# Mutations in a minibinder against a probable chorismate pyruvate-lyase

The target is a probable chorismate pyruvate-lyase from Gammaproteobacteria.

Target sequence: MQLNHHLTLALHYRWQPLKQINKQQIPASLWFWLTTSQSITAELKKRGQLTVEVIEDAWGKATPREKRRLSMKPRDAARVRTVLLKVDGRTVIYARSIIPANALRGHWRQVKHLHHKPLGGYLFKHRALKRSPIEVAALPKGLFTNHHTKIWARRSVFQQFGSGILVSEAFFETMA

Starting binder sequence: SLYKEASDALSEYAILVDAWRDSGKKSKKLRRKAAKVAKKIKKVSKKIGPSSDFWNAPAAELN

Modelled complex:
Amino acid sequence: MQLNHHLTLALHYRWQPLKQINKQQIPASLWFWLTTSQSITAELKKRGQLTVEVIEDAWGKATPREKRRLSMKPRDAARVRTVLLKVDGRTVIYARSIIPANALRGHWRQVKHLHHKPLGGYLFKHRALKRSPIEVAALPKGLFTNHHTKIWARRSVFQQFGSGILVSEAFFETMA
Amino acid sequence: SLYKEASDALSEYAILVDAWRDSGKKSKKLRRKAAKVAKKIKKVSKKIGPSSDFWNAPAAELN
């Protein structure tokens, strides 16, 4: 399954504000996940045993539009962390985090020590965090998977003390 | 690979379109370069799979 490459291509692409989406375009089973302000990690744990597979934790692979969303200059370095979230061994979410180098040296420094722990646990421990309005994107059905449904993703910027990270989550049909 | 080609082309396209927009959409040179890269993206996308609004949206940004 080549989902990681296809999802990376989608994440280069157009995002639109959640409030501009026709709800009828979104499967009812995904509406909660795309719209919730609650911890994805906590909600997944209600469904079974949550595990995290780290696919990538590397420098220099943030896209120009990811950098622009974070108000980064094109040459600014960022750490890219990509994980699969699994419930009872089934992959349900592909998650991608873009962490500017200055953020990682500052208030976001503990993210270096996450390893196989979910980022959501860290995010919801910090009351100073502010979250940007949610944006969403869709992949075309049938292009990147053996499934007949679209893969929907959301993203937002989580901000604390003047620095922020970009977090994107794509929801597989196994979520339903 | 084809996916790396698509990713690189999308990155180049984003730089060109954003620079064209920053010029107030006045630079014919940047628009032409972006249009060429958008055509390359469409060609690579045909090799990868079926058409969708995802693969067609680059050209729409130039209007």
């Amino acid at each position: 399954m080549q989902l990681n490459h296809h999802l990376t291509l989608a994440l280069h692409y157009r995002w639109q504000p959640l409030k501009q989406i026709n709800k009828q375009q979104i499967p009812a089973s995904l509406w909660f996940w795309l719209t919730t302000s609650q911890s994805i990690t906590a909600e997944l744990k209600k469904r079974g045993q949550l595990t995290v597979e780290v696919i990538e934790d590397a420098w220099g692979k943030a896209t120009p539009r990811e950098k622009r969303r974070l108000s980064m200059k094109p040459r600014d370095a960022a750490r890219v962390r990509t994980v699969l979230l699994k419930v009872d061994g089934r992959t349900v979410i592909y998650a991608r985090s873009i962490i500017p180098a200055n953020a990682l040296r500052g208030h976001w420094r503990q993210v270096k020590h996450l390893h196989h722990k979910p980022l959501g646990g860290y995010l919801f421990k910090h009351r100073a965090l502010k979250r940007s309005p949610i944006e969403v994107a869709a992949l075309p059905k049938g292009l990147f998977t053996n499934h007949h449904t679209k893969i929907w993703a959301r993203r937002s910027v989580f901000q604390q003390f003047g620095s922020g990270i970009l977090v994107s989550e794509a929801f597989f049909e196994t979520m339903a | 690979s084809l996916y790396k080609e698509a990713s690189d082309a999308l990155s180049e396209y984003a730089i060109l379109v954003d620079a064209w927009r920053d010029s107030g959409k006045k630079s014919k040179k940047l628009r032409r370069k972006a249009a060429k890269v958008a055509k390359k993206i469409k060609k690579v996308s045909k090799k990868i799979g079926p058409s969708s609004d995802f693969w067609n949206a680059p050209a729409a940004e130039l209007n």

Every structure and binding outcome described here was computed rather than measured.

## Serine 11 to isoleucine

Changing serine 11 to isoleucine, in the binder's first helix, ranked lower than the starting design. Neither sequence could be placed reliably on the target, so contacts could not explain the difference.

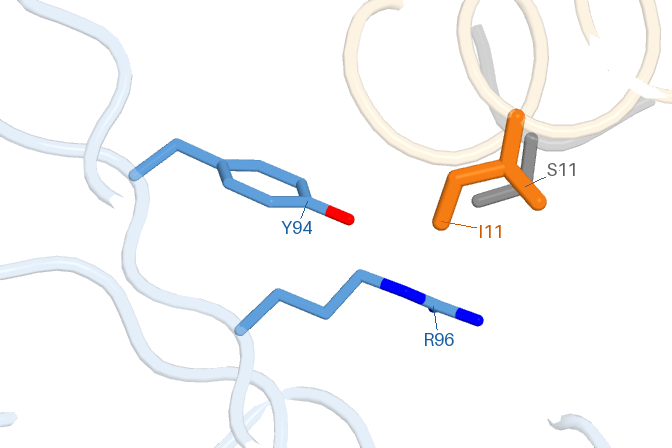
Serine 11 to isoleucine, with the old side chain in gray, the new one in orange and target Tyr94 and Arg96 in blue. Here and below, any dashes link polar atoms that lie close in one sampled model; some don't hold up in repeat predictions, and the text doesn't count them.

## Alanine 14 to valine and lysine 39 to arginine

The mutant with valine at 14 in the first helix and arginine at 39 in the second was inferior by the score. It added a branched side chain and conserved a positive charge, but its placement remained uncertain.

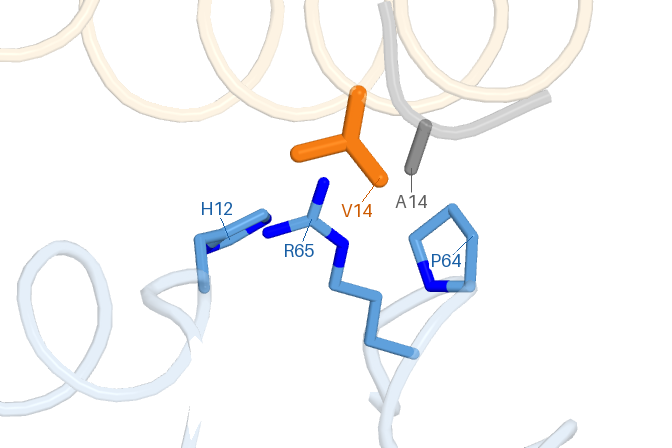
Alanine 14 to valine, with target His12, Pro64 and Arg65.

## Tyrosine 3 to tryptophan and aspartate 18 to glutamate

Enlarging two first-helix residues, Tyr3 to tryptophan and Asp18 to glutamate, was predicted to be deleterious. No dependable interface emerged to show why.

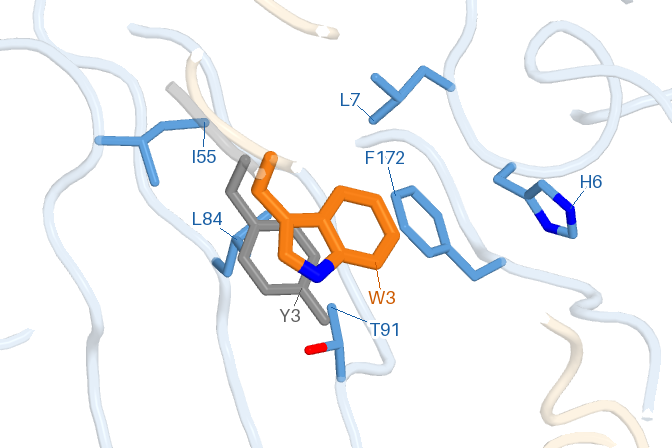
Tyrosine 3 to tryptophan, with target residues including His6, Leu7 and Phe172.

## Alanine 14 to serine and lysine 43 to arginine

Serine at 14, together with arginine at 43 in the second helix, made the binder less likely to bind, by the model. The added hydroxyl and guanidinium groups had no identifiable partners, since the complex was still poorly defined.

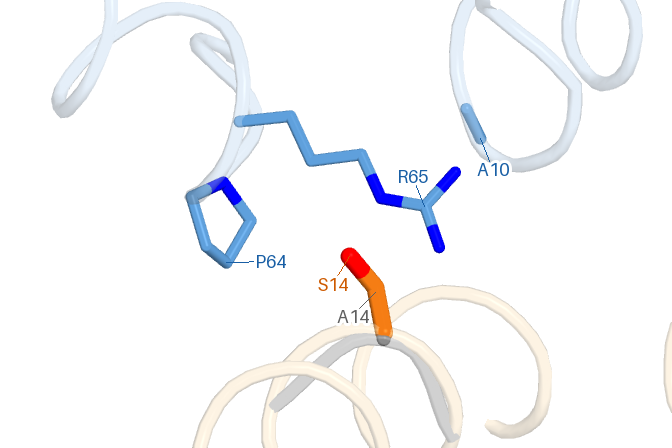
Alanine 14 to serine, with target Ala10, Pro64 and Arg65.

## Arginine 21 to tryptophan and tryptophan 55 to tyrosine

Tryptophan at 21 in the first helix, combined with tyrosine at 55 in the third, ranked lower. Trading a charge for a large ring and shrinking another ring left the binding mode unresolved. The starting design remained the running best.

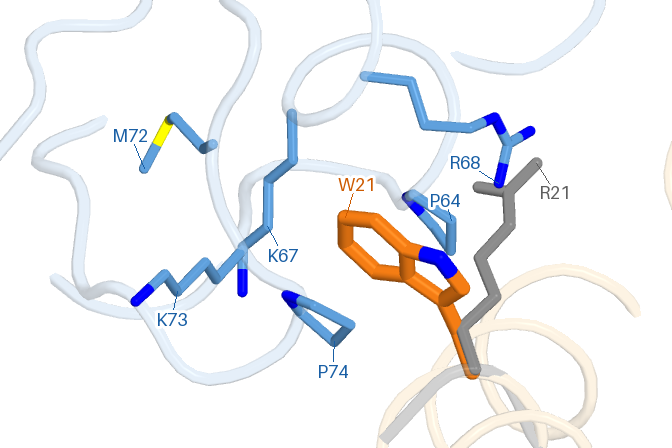
Arginine 21 to tryptophan, with target residues including Pro64, Lys67 and Arg68.

## Proline 50 to tyrosine

Changing proline 50 to tyrosine, in the loop before the binder's third helix, was predicted to strengthen binding. The model now placed the binder with confidence. Tyr50 hydrogen-bonded to target His6 and lay against His6, Leu9 and Leu143. A ring with a polar tip suits this mixture of histidine and leucines and probably anchored the loop, although removing proline may also have freed the backbone. This mutant became the running best.

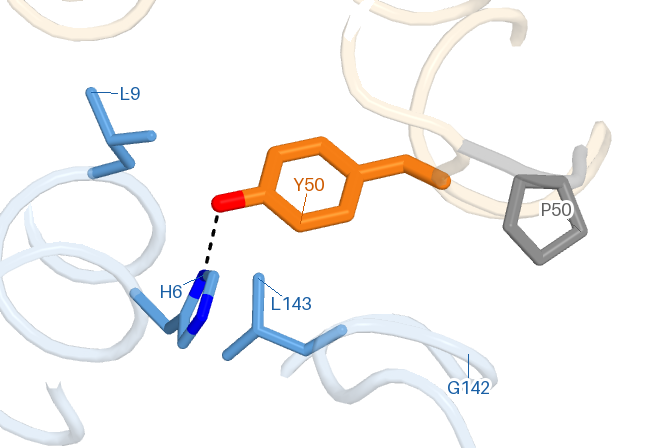
Proline 50 to tyrosine, with target His6, Leu9, Gly142 and Leu143.

## Alanine 14 to threonine

Changing alanine 14 to threonine in the first helix was far superior by the score. Alanine had touched only target Arg65, whereas threonine also reached His12. Elsewhere, binder Ser51 lost its contact with target Gly142.

A slightly larger side chain probably filled the space between the two target residues better. Valine and serine had been tried here only with second mutations and before Tyr50 was present, so they could not show whether threonine's branch or hydroxyl mattered. Thr14 was carried forward with Tyr50.

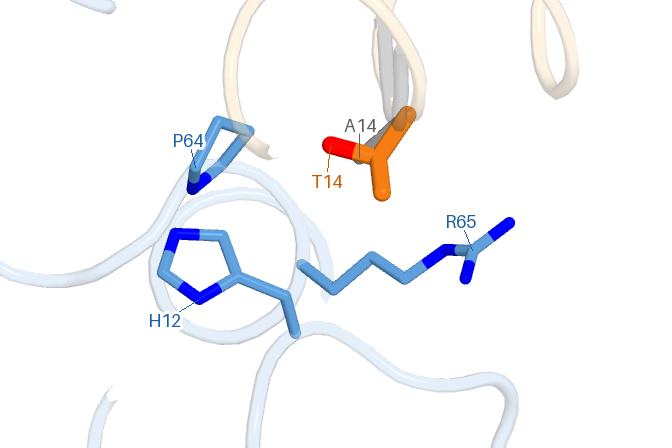
Alanine 14 to threonine, with target His12, Pro64 and Arg65.

## Phenylalanine 54 to leucine

Changing phenylalanine 54 to leucine in the third helix was predicted to weaken binding. The ring had spanned target Leu9, Ala10, Tyr13, Pro140 and Leu143. Leucine kept Tyr13 and Pro140, along with a backbone hydrogen bond to Tyr13, but no longer reached the others. A new contact between binder Asp18 and target Arg68 did not make up the difference. Leucine was apparently too small for this hydrophobic patch.

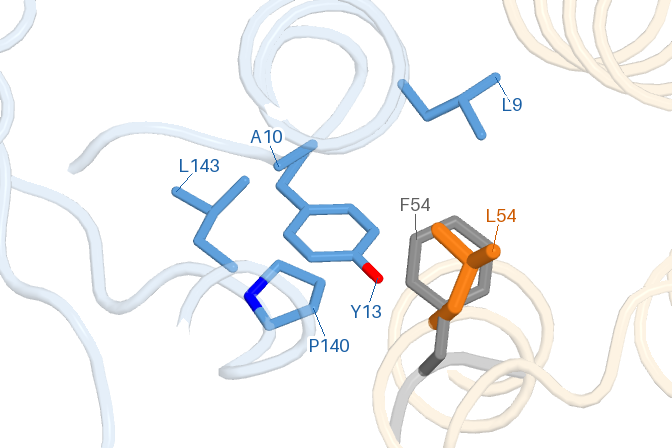
Phenylalanine 54 to leucine, with target Leu9, Ala10, Tyr13, Pro140 and Leu143.

## Leucine 10 to phenylalanine and tyrosine 50 to tryptophan

The mutant with phenylalanine at 10 in the first helix and tryptophan at 50 in the loop ranked far lower. Leu10 had rested against target Leu9, His12 and Tyr13, while Tyr50 had engaged His6, Leu9 and Leu143. The mutant could no longer be docked reliably. Either larger ring may have crowded target Leu9, and tryptophan also lacks the tyrosine hydroxyl, but these effects could not be separated.

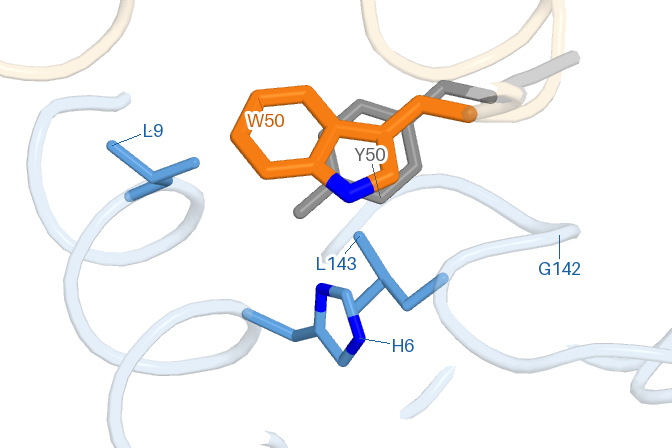
Tyrosine 50 to tryptophan, with target His6, Leu9, Gly142 and Leu143.

## Serine 7 to asparagine and glutamate 61 to aspartate

Asparagine at 7 in the first helix, paired with aspartate at 61 in the third, was predicted to be strongly deleterious. Ser7 had only grazed target Leu9 and His12, while binder Glu61 had touched Arg14 and formed a salt bridge with Arg65. The mutant's placement was uncertain. The shorter acid may have fallen short of Arg65, though asparagine could also have contributed.

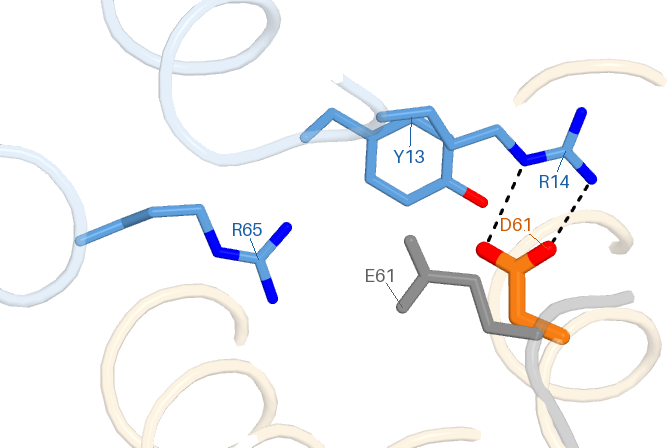
Glutamate 61 to aspartate, with target Tyr13, Arg14 and Arg65.

## Aspartate 18 to glutamate and aspartate 53 to glutamate

Lengthening Asp18 in the first helix and Asp53 in the third to glutamate made binding much less likely, by the model. Asp18 had formed a salt bridge with target Arg65, and Asp53 had lain against Pro140 and Lys141. The interface lost definition even though both charges were preserved, suggesting that length mattered at one position or both.

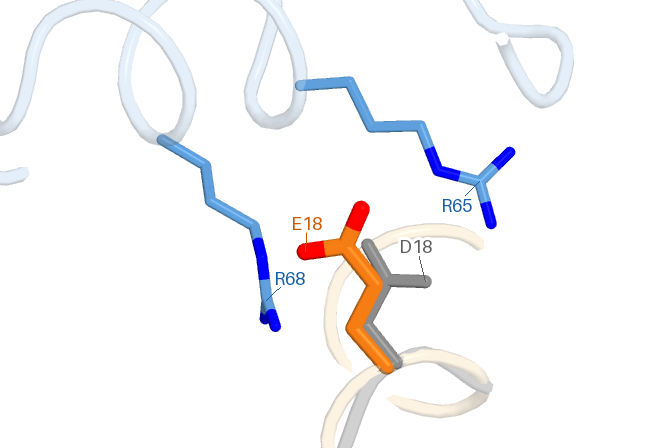
Aspartate 18 to glutamate, with target Arg65 and Arg68.

## Serine 7 to tryptophan and proline 58 to tyrosine

Tryptophan at 7 in the first helix and tyrosine at 58 in the third were together predicted to strengthen binding greatly. Where serine had made glancing contact, Trp7 spread across target Thr8, His12, Lys61, Ala62 and Thr63. Pro58 had touched only target Tyr13. Tyr58 lay against His12, Tyr13 and Pro140 and hydrogen-bonded to the target backbone at Leu9, Ala10 and Tyr13.

The surrounding interface shifted too. Binder Tyr50 gained contact with target Gly142, and binder Ala57 with Pro140. Binder Ser51 exchanged its hydrogen bond to the Lys141 backbone for one between its own backbone and that of Gly142. Binder Phe54 lost its backbone hydrogen bond to target Tyr13, and binder Arg21 no longer sat near the like-charged Arg65.

Both rings probably covered surface that the small residues had left open, but neither was tested alone. Both joined Thr14 and Tyr50 in the running best.

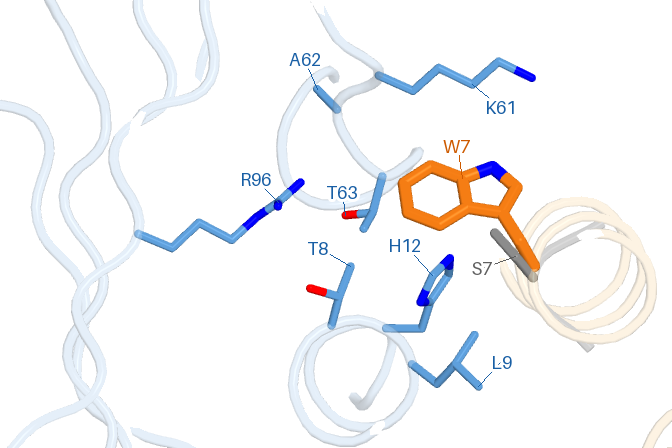
Serine 7 to tryptophan, with target residues including Thr8, His12, Lys61, Ala62 and Thr63.

## Aspartate 18 to tyrosine and phenylalanine 54 to aspartate

The mutant with tyrosine at 18 and aspartate at 54 was far inferior by the score. It removed the acid paired with target Arg65 and put a charge where Phe54 had met Ala10, Pro140 and Leu143. No reliable complex remained. Losing a salt bridge or forcing a carboxylate against nonpolar residues could each explain this.

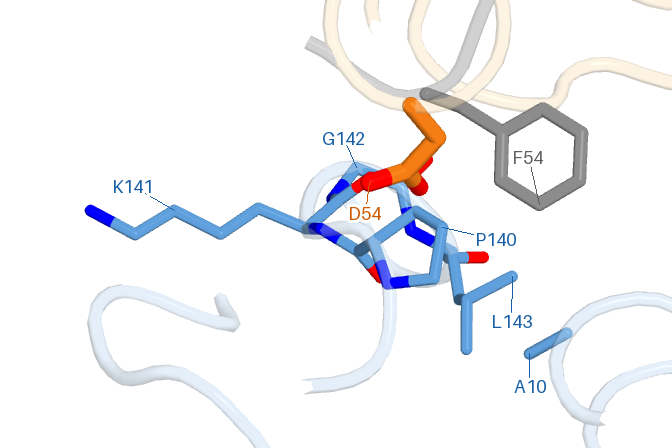
Phenylalanine 54 to aspartate, with target Ala10, Pro140, Lys141, Gly142 and Leu143.

## Leucine 10 to arginine

Changing leucine 10 to arginine was predicted to weaken binding sharply. Leucine had fitted against target Leu9 and His12, and with arginine the model could not settle on an interface. A long, charged side chain probably suited this close nonpolar contact poorly, especially on a target face already rich in positive charge.

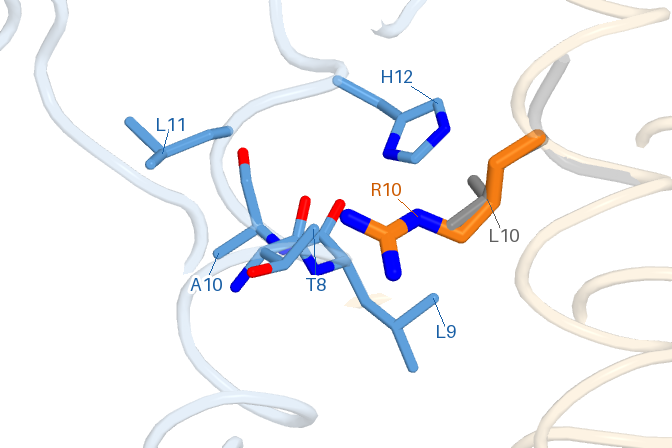
Leucine 10 to arginine, with target Thr8, Leu9, Ala10, Leu11 and His12.

## Aspartate 22 to valine

Changing aspartate 22 to valine in the first helix ranked far lower. Aspartate had formed a salt bridge with target Arg68, which valine cannot make, and the binder's position became uncertain. The charge pair probably helped secure this end of the helix.

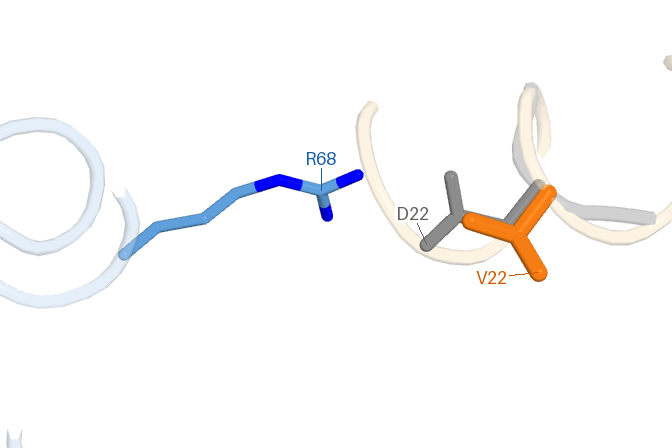
Aspartate 22 to valine, with target Arg68.

## Phenylalanine 54 to tyrosine and tyrosine 58 to tryptophan

Tyrosine at 54 and tryptophan at 58, both in the third helix, were together predicted to be about neutral. Tyr54 kept target Pro140, Leu143 and the backbone hydrogen bond with Lys141, while exchanging Ala10 for Gly142. Trp58 still met target His12, Tyr13 and Pro140 but lacked tyrosine's hydrogen bonds to the backbone.

Elsewhere, the backbone of binder Ala57 gained a hydrogen bond to target Tyr13, and binder Glu61 gained one to the Arg14 backbone. Binder Tyr50 lost contact with Leu9 and Gly142. Gains and losses apparently balanced, and the running best kept Phe54 and Tyr58.

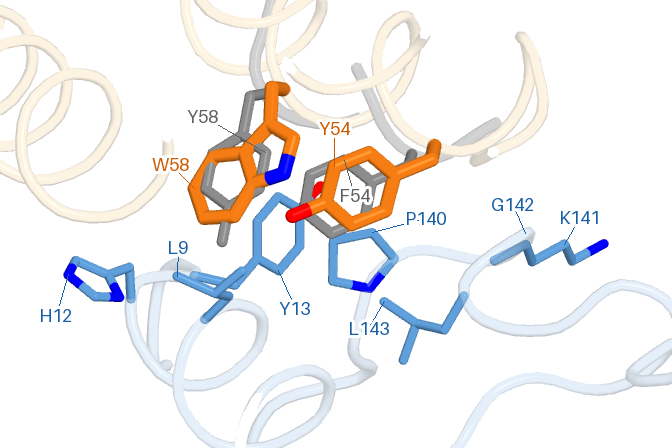
Phenylalanine 54 to tyrosine and tyrosine 58 to tryptophan, with target residues including His12, Tyr13, Pro140 and Leu143.

## Leucine 10 to lysine and tyrosine 58 to aspartate

Lysine at 10 with aspartate at 58 made the binder far less likely to bind, by the model. Charges replaced the leucine touching target Leu9 and His12 and the ring lying against His12, Tyr13 and Pro140, and the complex became ill-defined. The result agreed with that for arginine at 10, although the lost ring may have mattered as much.

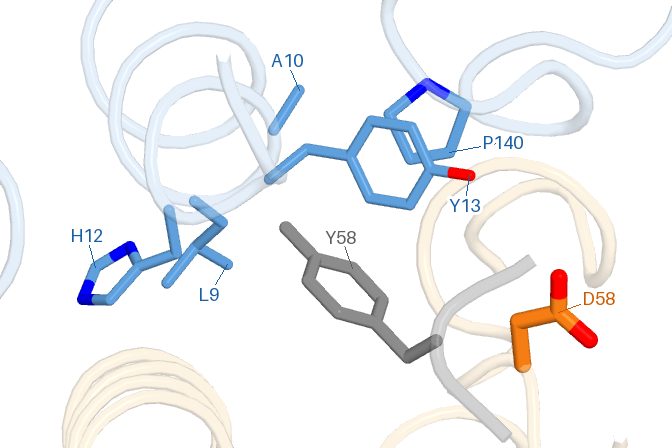
Tyrosine 58 to aspartate, with target Leu9, Ala10, His12, Tyr13 and Pro140.

## Aspartate 22 to alanine

Changing aspartate 22 to alanine was predicted to be highly deleterious. The binder stayed docked, but Ala22 made no consistent target contact, and binder Asp18 took up a salt bridge with Arg68. Farther away, binder Tyr50 lost target Gly142, Phe54 lost Ala10, and Tyr58 lost its hydrogen bond to the Tyr13 backbone. Since helix-friendly alanine and branched valine both ranked far lower, the missing carboxylate was the likeliest common cause.

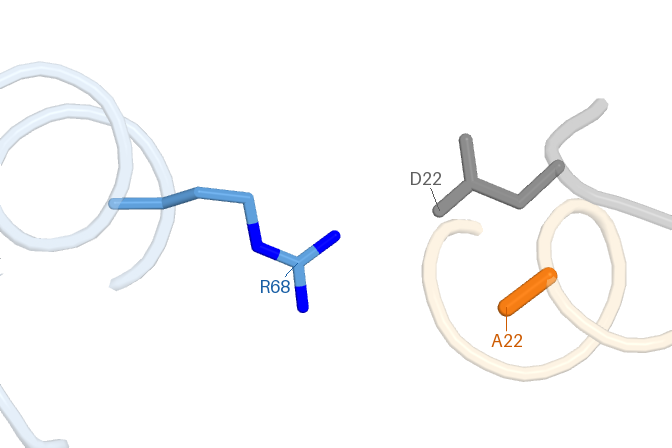
Aspartate 22 to alanine, with target Arg68.

## Glutamate 61 to leucine

Changing glutamate 61 to leucine in the third helix was much inferior by the score. Glutamate had lain against target Tyr13 and Arg14 and formed a salt bridge with Arg65. Leucine offered bulk without charge, and the docking became unreliable. Taken with the earlier aspartate double mutant, this suggested that both charge and reach mattered.

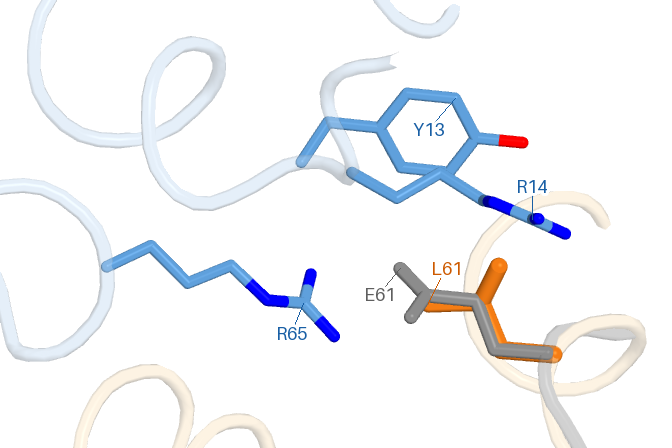
Glutamate 61 to leucine, with target Tyr13, Arg14 and Arg65.

## What the predictions favor against this target

The overall best design carried serine 7 to tryptophan, alanine 14 to threonine, proline 50 to tyrosine and proline 58 to tyrosine. It ranked far higher than the start and had a confidently predicted interface.

Final binder sequence: SLYKEAWDALSEYTILVDAWRDSGKKSKKLRRKAAKVAKKIKKVSKKIGYSSDFWNAYAAELN

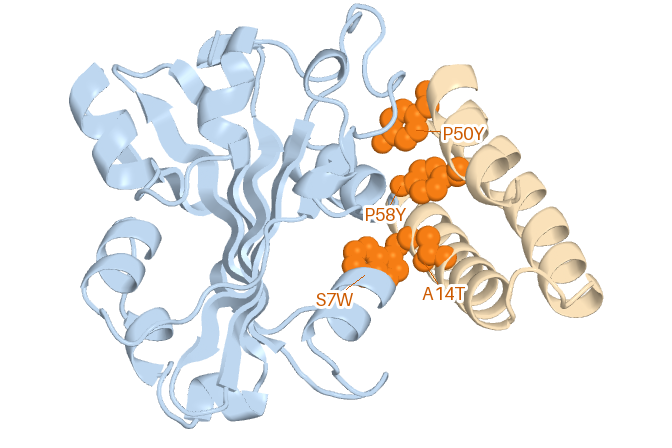
The final complex, with the target in pale blue, the binder in pale orange and the side chains that differ from the start as orange spheres.

The predictions favor aromatic and nonpolar coverage of the target surface from His6 to Tyr13 and of its loop from Pro140 to Leu143. On the binder, that means tyrosine at 50 against target His6 and Leu143, leucine at 10 against Leu9 and His12, and rings at 54 and 58 beside Pro140. Phenylalanine with tyrosine, or tyrosine with tryptophan, served about equally in that last pair. Tryptophan at 7, introduced together with Tyr58, extends the coverage to target Lys61 through Thr63, while threonine at 14 fits between His12 and Arg65.

They also favor acids facing the target's arginines: binder Asp18 and Glu61 for Arg65, and Asp22 for Arg68. The evidence is most direct at 22 and 61, where single mutations removed the charge.

The predictions argue against neutralizing these acids, shrinking the ring at 54 to leucine, or placing a positive charge at 10. On the weaker evidence of double mutants, they also discourage acids at 54 or 58, enlarging positions 10 and 50 together, and assuming that aspartate and glutamate are interchangeable.